The target is the HD domain-containing protein from Eubacteriales, in a sequence that may be only one domain of it.

Target sequence: MIRKAEIDTLPRCQKIFEHPLYKKHFGNLQKLEADRIFCRHTFEHFMDVARIAYIMNLEKGLGISREIIYATALLHDIGRDEQYENGTPHDKASADISRCILPECGFNDDEIDLIIVAIMSHRGSGKLSDKMTLSEIIYIADKASRQCFMCKAQDECNWSMDKRNLEINI

Starting binder, a minibinder of 65 residues: GMTRAERQREQIRRLFALYLRVKAADGADSSDARAIREALLNFILGPSDPDYDPEKYADILREIQ

Predicted complex (target, then binder):
Amino acid sequence: MIRKAEIDTLPRCQKIFEHPLYKKHFGNLQKLEADRIFCRHTFEHFMDVARIAYIMNLEKGLGISREIIYATALLHDIGRDEQYENGTPHDKASADISRCILPECGFNDDEIDLIIVAIMSHRGSGKLSDKMTLSEIIYIADKASRQCFMCKAQDECNWSMDKRNLEINI
Amino acid sequence: GMTRAERQREQIRRLFALYLRVKAADGADSSDARAIREALLNFILGPSDPDYDPEKYADILREIQ
């Protein structure tokens, strides 16, 4: 017998998903990518990023909260509809949309700043001795989430071979 | 209400205040300080509309690098 109480919920992440502004941008994004042959920005992709980042967080002992990691993953590309429609850089659009959503979902100012920094950071620290940040695990998870070894558009893909995930990973 | 550009300026100033606090607490080379610095650089120097003017942030740019 499986009881719901044994599966953690993420109430503040649920509020993000149900927020009218999130529904607007996510819905627009799905329509705009309906015929896309390359990597899409689906809810499944956002959740893959969240889960991979959280696995890394646990394995490396980073101590970042689950809701923060999942919120960042849900929001990190939400502004891509604006990039398609208006040319606005999607990281800046995602950060702006997130700043509007997160206070209404119960996130405090420090939590919001951390998420915005992660959305706007594009690369790892480069230092071997430092613990990894939310920015770095989200960036790595985003790249690692793509299953290039089964992609139907491999021949047309412009990713360099060293970026592609040609084997099963995390 | 505020325009997108006005909101972006407010975000930049807010993250700069955060950078200064984290630098003071953990040092400029800490992982958190470096992440905030990268975010600021991307806000200020990253792709923008043609009428964007990064000179408004010269003081911030000088301080973070």

Every structure and every outcome described here is computed; none has been measured in a laboratory.

## Design 1: F43L

The starting design is the first template, and the mutation is F43L, near the end of the binder's helix 2. In terms of binding the target, F43L presumably makes the binder far inferior to the template. In the template, F43 packs against the target's A95, I116 and M120, while its backbone hydrogen-bonds to K92. With L43, the prediction finds no reliable placement on the target. Leucine is also greasy, but it is smaller and lacks the aromatic ring, so it probably fills this pocket less well. The template is unchanged.

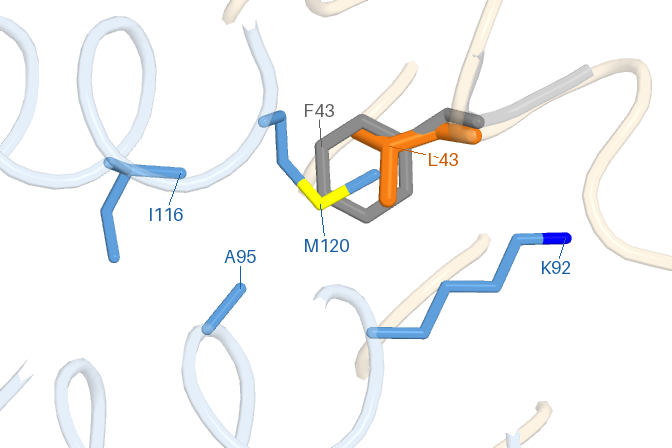
F43L laid onto the earlier design's pose, with the old side chain in gray, the new one in orange and target residues K92, A95, I116 and M120 in blue. Throughout, dashed lines are the polar contacts of just the one model drawn; the discussion ignores those that don't recur across predictions.

## Design 2: R7Q, D32A and A35Y

Three mutations arrive together: R7Q in helix 1, and D32A and A35Y in helix 2. By the computation, the trio appears to compromise binding severely. In the template, R7 forms a salt bridge with the target's D96, the backbone of A35 hydrogen-bonds to S121, and D32 only grazes T133. None of these contacts can be traced in the variant, whose pose is not trustworthy. Losing the charge of R7 and adding bulk at position 35 are both plausible causes, but nothing here separates them. The template stays as it was.

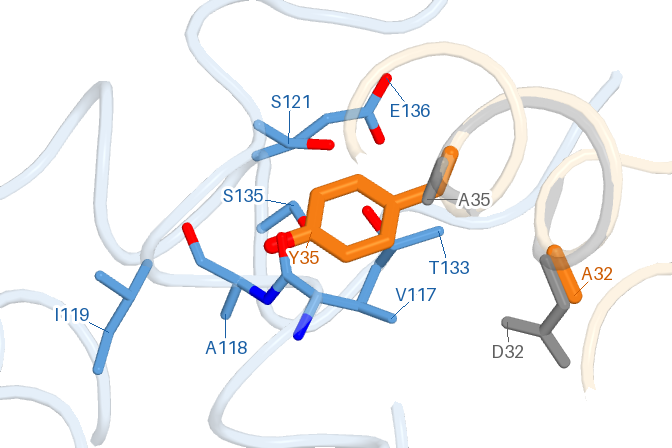
A35Y and D32A laid onto the earlier design's pose, with target residues including V117, S121, T133 and S135.

## Design 3: L15E

The mutation is L15E, in the middle of helix 1. On this prediction, L15E would make binding much weaker. L15 packs on the target's V117, a greasy contact between two nonpolar side chains. With E15, no dependable pose emerges. The likely reason is that a charged carboxylate is poorly suited to a nonpolar neighbour. The template is kept.

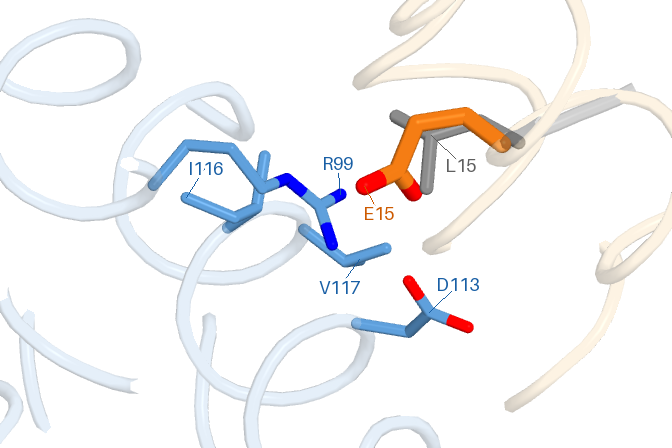
L15E laid onto the earlier design's pose, with target residues R99, D113, I116 and V117.

## Design 4: R9E

The mutation is R9E, in helix 1, and it reverses the charge of the side chain. Under the R9E variant, interaction with the target is predicted to be favoured. Neither R9 nor E9 holds a steady contact with the target, and the one recorded change elsewhere is a loss: the backbone hydrogen bond from A35 to S121. The contacts therefore do not explain the gain. R9E is carried forward into the new template.

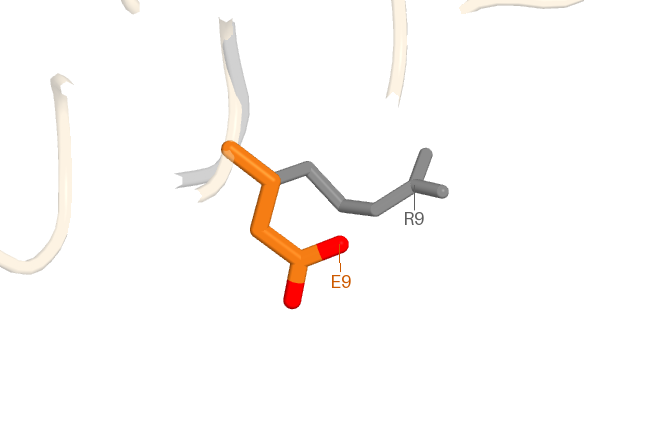
R9E, where no target residue is close enough to be drawn.

## Design 5: E38D

The mutation is E38D, in helix 2, which shortens the side chain and keeps its negative charge. Next to the template, the E38D variant is predicted to bind the target better. E38 hydrogen-bonds to the target's S121 and packs on it, whereas D38 only brushes S121 and S125. The gain comes despite a thinner local contact, so the interface offers no clear reason for it. E38D joins R9E in the template.

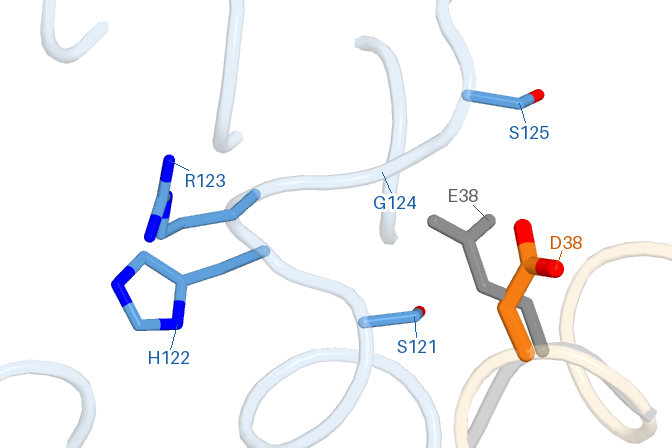
E38D, with target residues S121, H122, R123, G124 and S125.

## Design 6: R4H

The mutation is R4H, near the start of helix 1. In terms of binding the target, R4H presumably makes the binder far inferior to the template. R4 forms salt bridges with two acidic target residues, E82 and D96, and packs on D96. With H4, the prediction no longer settles on a pose. Histidine is mostly uncharged at neutral pH, so it is probably a weak substitute for arginine opposite two acids. The template does not change.

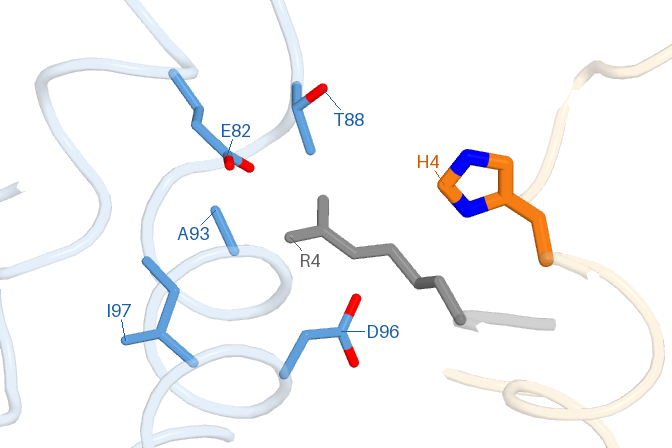
R4H, with target residues E82, T88, A93, D96 and I97.

## Design 7: R7E, L18I and S48A

Three mutations are combined: R7E and L18I in helix 1, and S48A in the loop after helix 2. By the computation, the set appears to compromise binding badly. In the template, R7 pairs with the target's D96 and packs on C100, S48 hydrogen-bonds to K92, and L18 makes slight contact with D113. The variant has no credible pose. R7E would set a negative charge against D96, which is a likely source of trouble, though the other two changes cannot be cleared. The template remains in place.

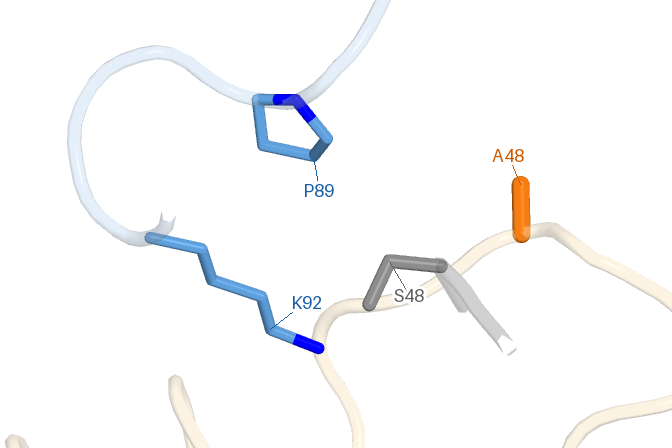
S48A laid onto the earlier design's pose, with target residues P89 and K92.

## Design 8: I36V

The mutation is I36V, in helix 2, and it trims a single carbon from the side chain. On this prediction, I36V would make binding much weaker. I36 packs on the target's V117, and with V36 no firm pose is found. Valine is just as nonpolar, so the shorter reach is the likeliest difference, although so large a drop from so small a change is not fully explained. The template is retained.

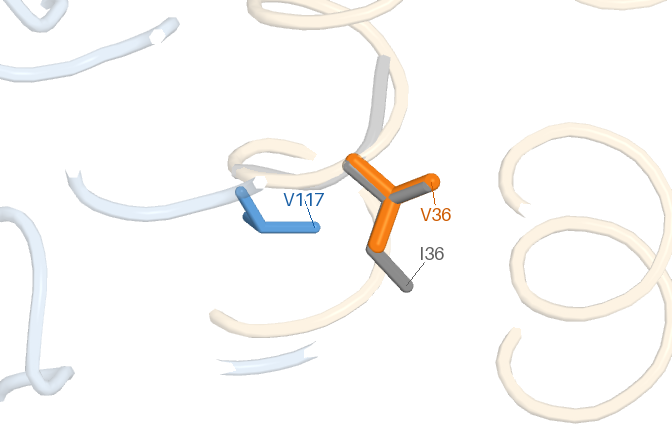
I36V laid onto the earlier design's pose, with target residue V117.

## Design 9: A39F

The mutation is A39F, in helix 2, which replaces a tiny side chain with a large aromatic one. Under the A39F variant, interaction with the target is predicted to be strongly disfavoured. A39 packs on the target's V117 and M120, and the variant gives no pose to rely on. The neighbours are nonpolar, so greasiness is not the obvious problem; more probably there is no room for the ring. The template carries on unchanged.

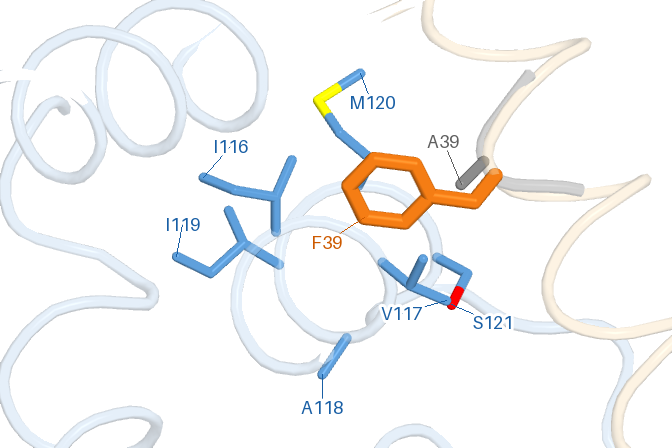
A39F laid onto the earlier design's pose, with target residues including I116, V117, M120 and S121.

## Design 10: R4Q

The mutation is R4Q, at the same helix 1 position as the earlier R4H. Next to the template, the R4Q variant is predicted to bind the target far worse. The template's R4 bridges the target's E82 and D96, while Q4 comes with no confident placement. Glutamine is polar but uncharged, so it cannot form a salt bridge with either acid, which fits the result for histidine. The template is not replaced.

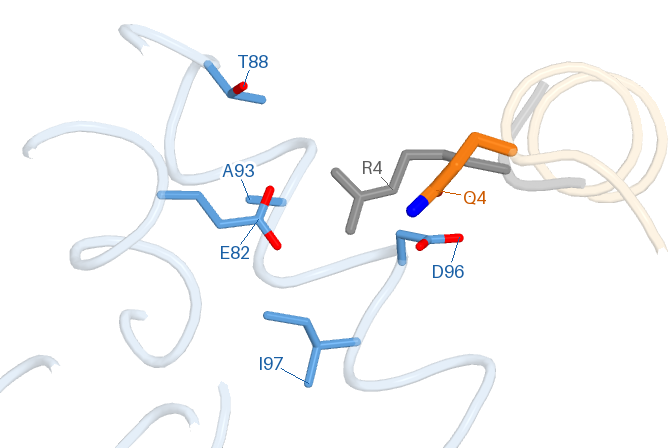
R4Q laid onto the earlier design's pose, with target residues E82, T88, A93, D96 and I97.

## Design 11: G46D

The mutation is G46D, in the loop that follows helix 2. In terms of binding the target, G46D presumably makes the binder superior to the template. The backbone of G46 hydrogen-bonds to the target's K92; D46 loses that bond and sits near D91, a like charge. In helix 1, R4 gives up its contacts with E82 and D96, while Q11 gains a hydrogen bond to the backbone of A95 and packs on R99, and L18 packs on D113. With losses and gains so mixed, the contacts do not account for the improvement. G46D enters the template.

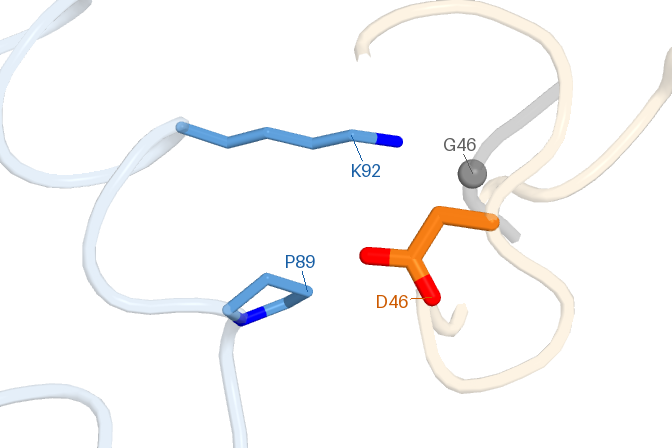
G46D, with target residues P89 and K92.

## Design 12: F43L

The mutation is F43L again, now on a template that carries R9E, E38D and G46D. By the computation, it appears to compromise binding severely. This time the variant does have a pose. L43 keeps the backbone hydrogen bond to the target's K92 and still packs on M120, but it no longer packs on K92 or I116. In helix 1, R4 regains a salt bridge with D96 while R7 loses its own. The smaller, non-aromatic side chain probably covers too little of the pocket. The template holds.

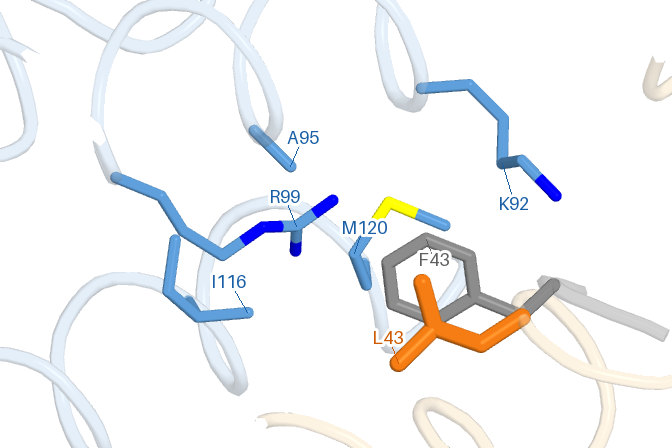
F43L, with target residues K92, A95, R99, I116 and M120.

## Design 13: R14N, L15E and S48L

Three mutations come together: R14N and L15E in helix 1, and S48L in the loop. On this prediction, the combination would make binding much weaker. In the template, R14 forms salt bridges with the target's D109 and D113, L15 packs on V117, and S48 lies just within reach of G87 and P89. No trustworthy pose remains. L15E alone has already given a result this poor on an earlier template, so it may be enough by itself; R14N would also remove a useful charge. The template is untouched.

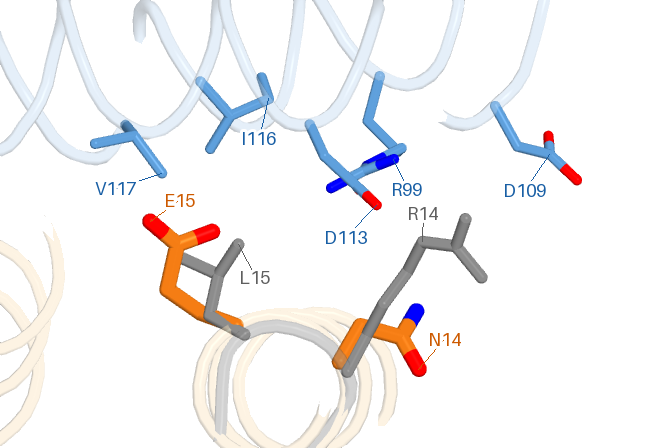
R14N and L15E laid onto the earlier design's pose, with target residues R99, D109, D113, I116 and V117.

## Design 14: Q11M, S31A and D38E

Three mutations are made at once: Q11M in helix 1, and S31A and D38E in helix 2, the last restoring the original residue. Under this variant, interaction with the target is predicted to be favoured. Q11 had hydrogen bonds to R99 and to the backbone of A95; M11 instead packs on A95, R99 and I116. A31 gives up a hydrogen bond to the backbone of K131 and packs on D130. E38 regains its hydrogen bond to S121 and adds one to the backbone of H122. Elsewhere, R4 recovers its salt bridges with E82 and D96. Methionine's nonpolar chain plausibly suits A95 and I116, but the gain belongs to the set, not to any one member. All three mutations are carried forward.

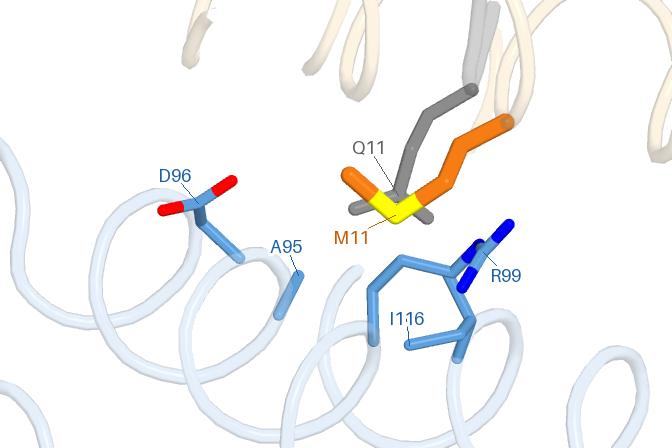
Q11M, with target residues A95, D96, R99 and I116.

## Design 15: A35N, N42Q and F43R

The three mutations, A35N, N42Q and F43R, all lie in helix 2. Next to the template, this variant is predicted to bind the target far worse. In the template, A35 lightly touches V117, S121 and S135, N42 hydrogen-bonds to the backbone of M120, and F43 packs on I116 and M120. The variant has no reliable pose. A charged arginine in place of F43 is a likely problem beside those nonpolar residues, but the three effects are not separated. The template stands.

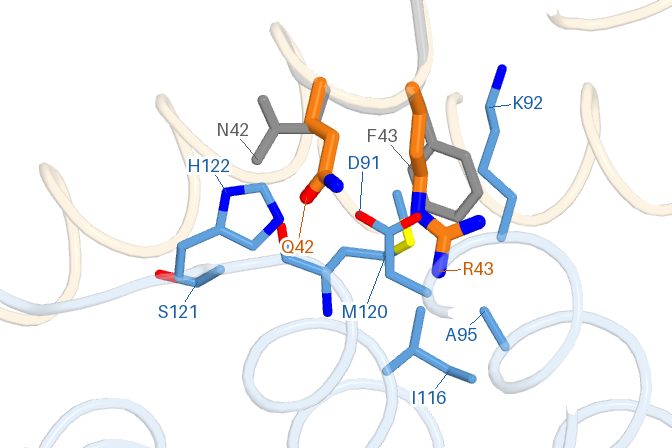
N42Q and F43R laid onto the earlier design's pose, with target residues including K92, I116, M120 and H122.

## Design 16: A39Y

The mutation is A39Y, at the helix 2 position where phenylalanine was tried before. In terms of binding the target, A39Y presumably makes the binder far inferior to the template. A39 packs closely on V117 and M120, and Y39 leaves the prediction without a definite pose. Tyrosine is about as bulky as phenylalanine, so lack of space again seems the simplest explanation. The template is kept.

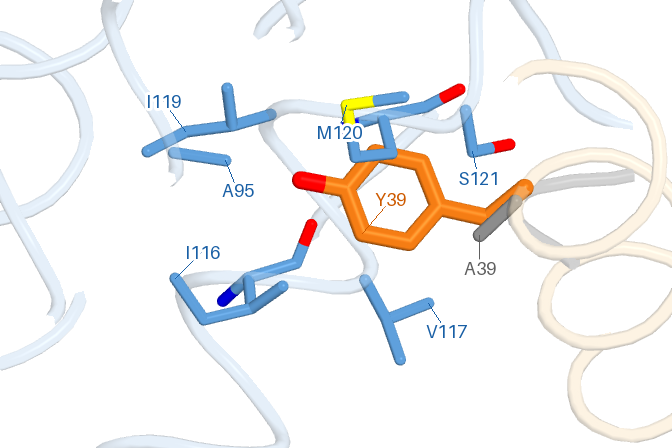
A39Y laid onto the earlier design's pose, with target residues including A95, V117, M120 and S121.

## Design 17: R4I, E10R and F43L

Three mutations are joined: R4I and E10R in helix 1, and F43L in helix 2. By the computation, the trio appears to compromise binding severely. R4 pairs with the target's E82 and D96, E10 forms a salt bridge with R99, and F43 packs on I116 and M120. The variant gives no usable pose. R4I removes a charge and E10R would face R99 with a like one, while F43L has already been predicted far worse on its own. Their shares cannot be divided. The template is unchanged.

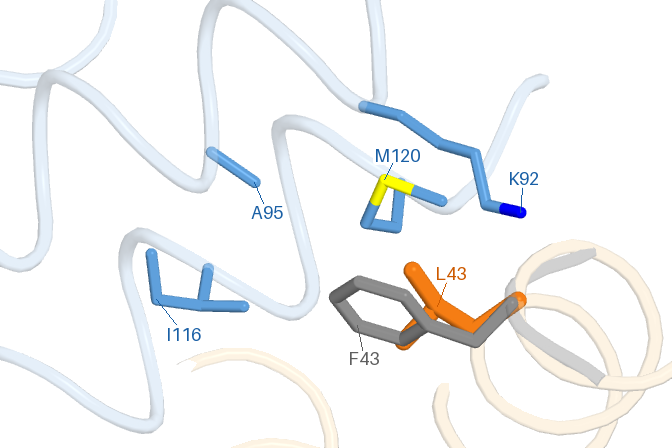
F43L laid onto the earlier design's pose, with target residues K92, A95, I116 and M120.

## Design 18: M11F

The mutation is M11F, in helix 1. On this prediction, M11F would make binding much weaker. M11 packs on the target's A95, R99 and I116, and F11 yields no settled pose. Both side chains are nonpolar, so the difference probably lies in shape: methionine is slender and flexible, whereas phenylalanine carries a rigid ring. The template remains.

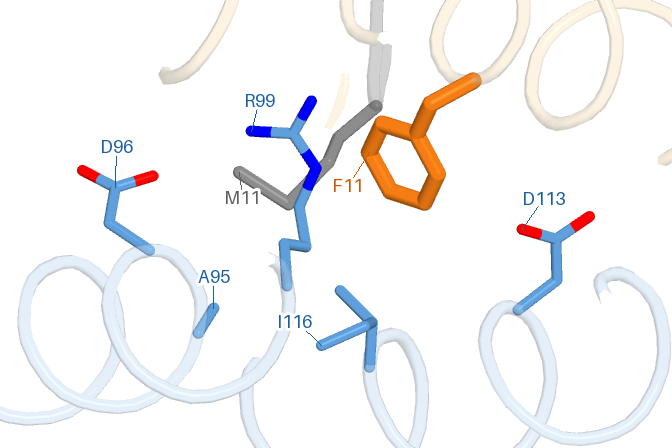
M11F, with target residues A95, D96, R99, D113 and I116.

## Design 19: R14H, A31Y and N42Q

Three mutations are grouped: R14H in helix 1, and A31Y and N42Q in helix 2. Under this variant, interaction with the target is predicted to be strongly disfavoured. R14 packs on D109 and D113 and forms a salt bridge with D113, A31 packs on D130, and N42 hydrogen-bonds to the backbone of M120. The variant finds no convincing pose. The weaker charge of histidine and the bulk of tyrosine are both possible causes, and no single one can be picked out. The template stays.

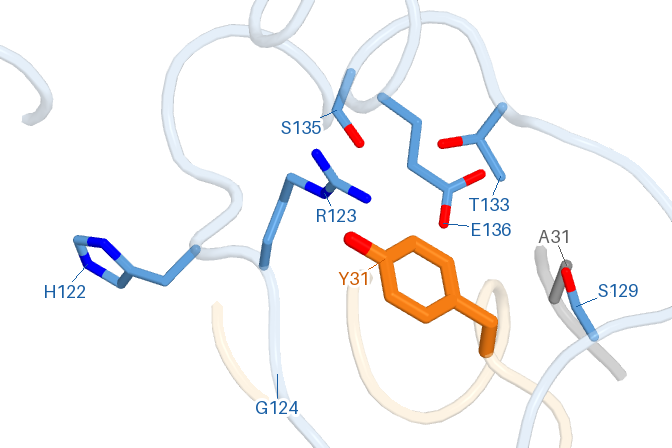
A31Y, with target residues including H122, R123, T133 and S135.

## The best design

The best design is the one that gained Q11M, S31A and D38E. It differs from the starting design by R9E, Q11M, S31A and G46D, and it is predicted to bind far better.

Best binder sequence: GMTRAERQEEMIRRLFALYLRVKAADGADSADARAIREALLNFILDPSDPDYDPEKYADILREIQ

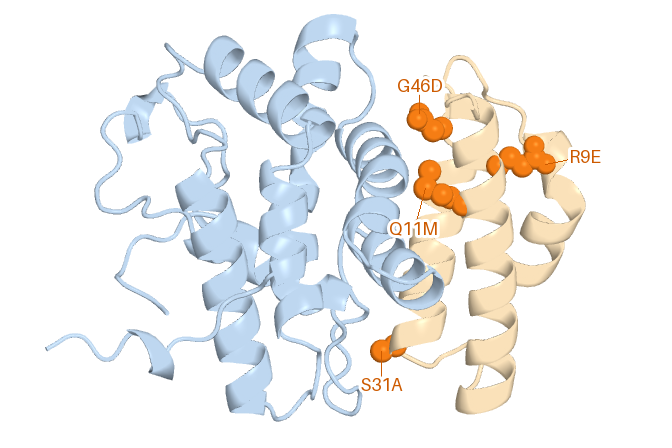
The whole final complex, with the target in pale blue, the binder in pale orange and the side chains that differ from the start as orange spheres.

## What this target wants from a binder

The predictions favor a helix 1 that brings positive charge to the target's acidic patch. R4 faces E82 and D96, R7 faces D96, and R14 faces D113. The case is firmest for R4, where histidine and glutamine each fail alone; R7 and R14 were changed only in company. E10 answers the target's R99, though it too was tested only within a group.

Between these charges, the predictions favor nonpolar side chains of fitted size. L15 should not become glutamate, I36 should not shrink to valine, and A39 should stay small, since both large aromatic residues fail there. F43 should keep its ring: leucine fails alone on two templates. At position 11, methionine belongs to an improved set, and phenylalanine in its place fails.

Other preferences are less certain. N42 appears in two failed groups as glutamine, so asparagine is the cautious choice. A35 fails in groups as tyrosine and as asparagine, which hints at keeping it small. Position 31 accepts alanine in a successful set and fails as tyrosine in a poor one. At position 38, aspartate helps alone and glutamate returns within a better set, so neither is clearly preferred.

Two gains resist a simple reading. R9E helps without touching the target. G46D helps too, and in the final design D46 forms a salt bridge with K92, as does D49, but that bridge was absent when the mutation first appeared. The predictions therefore favor acidic residues in this loop, with the reason still open.

Above all, the predictions warn against putting charge into the nonpolar centre, bulk where alanine fits closely, or neutral side chains where R4 meets its two acids.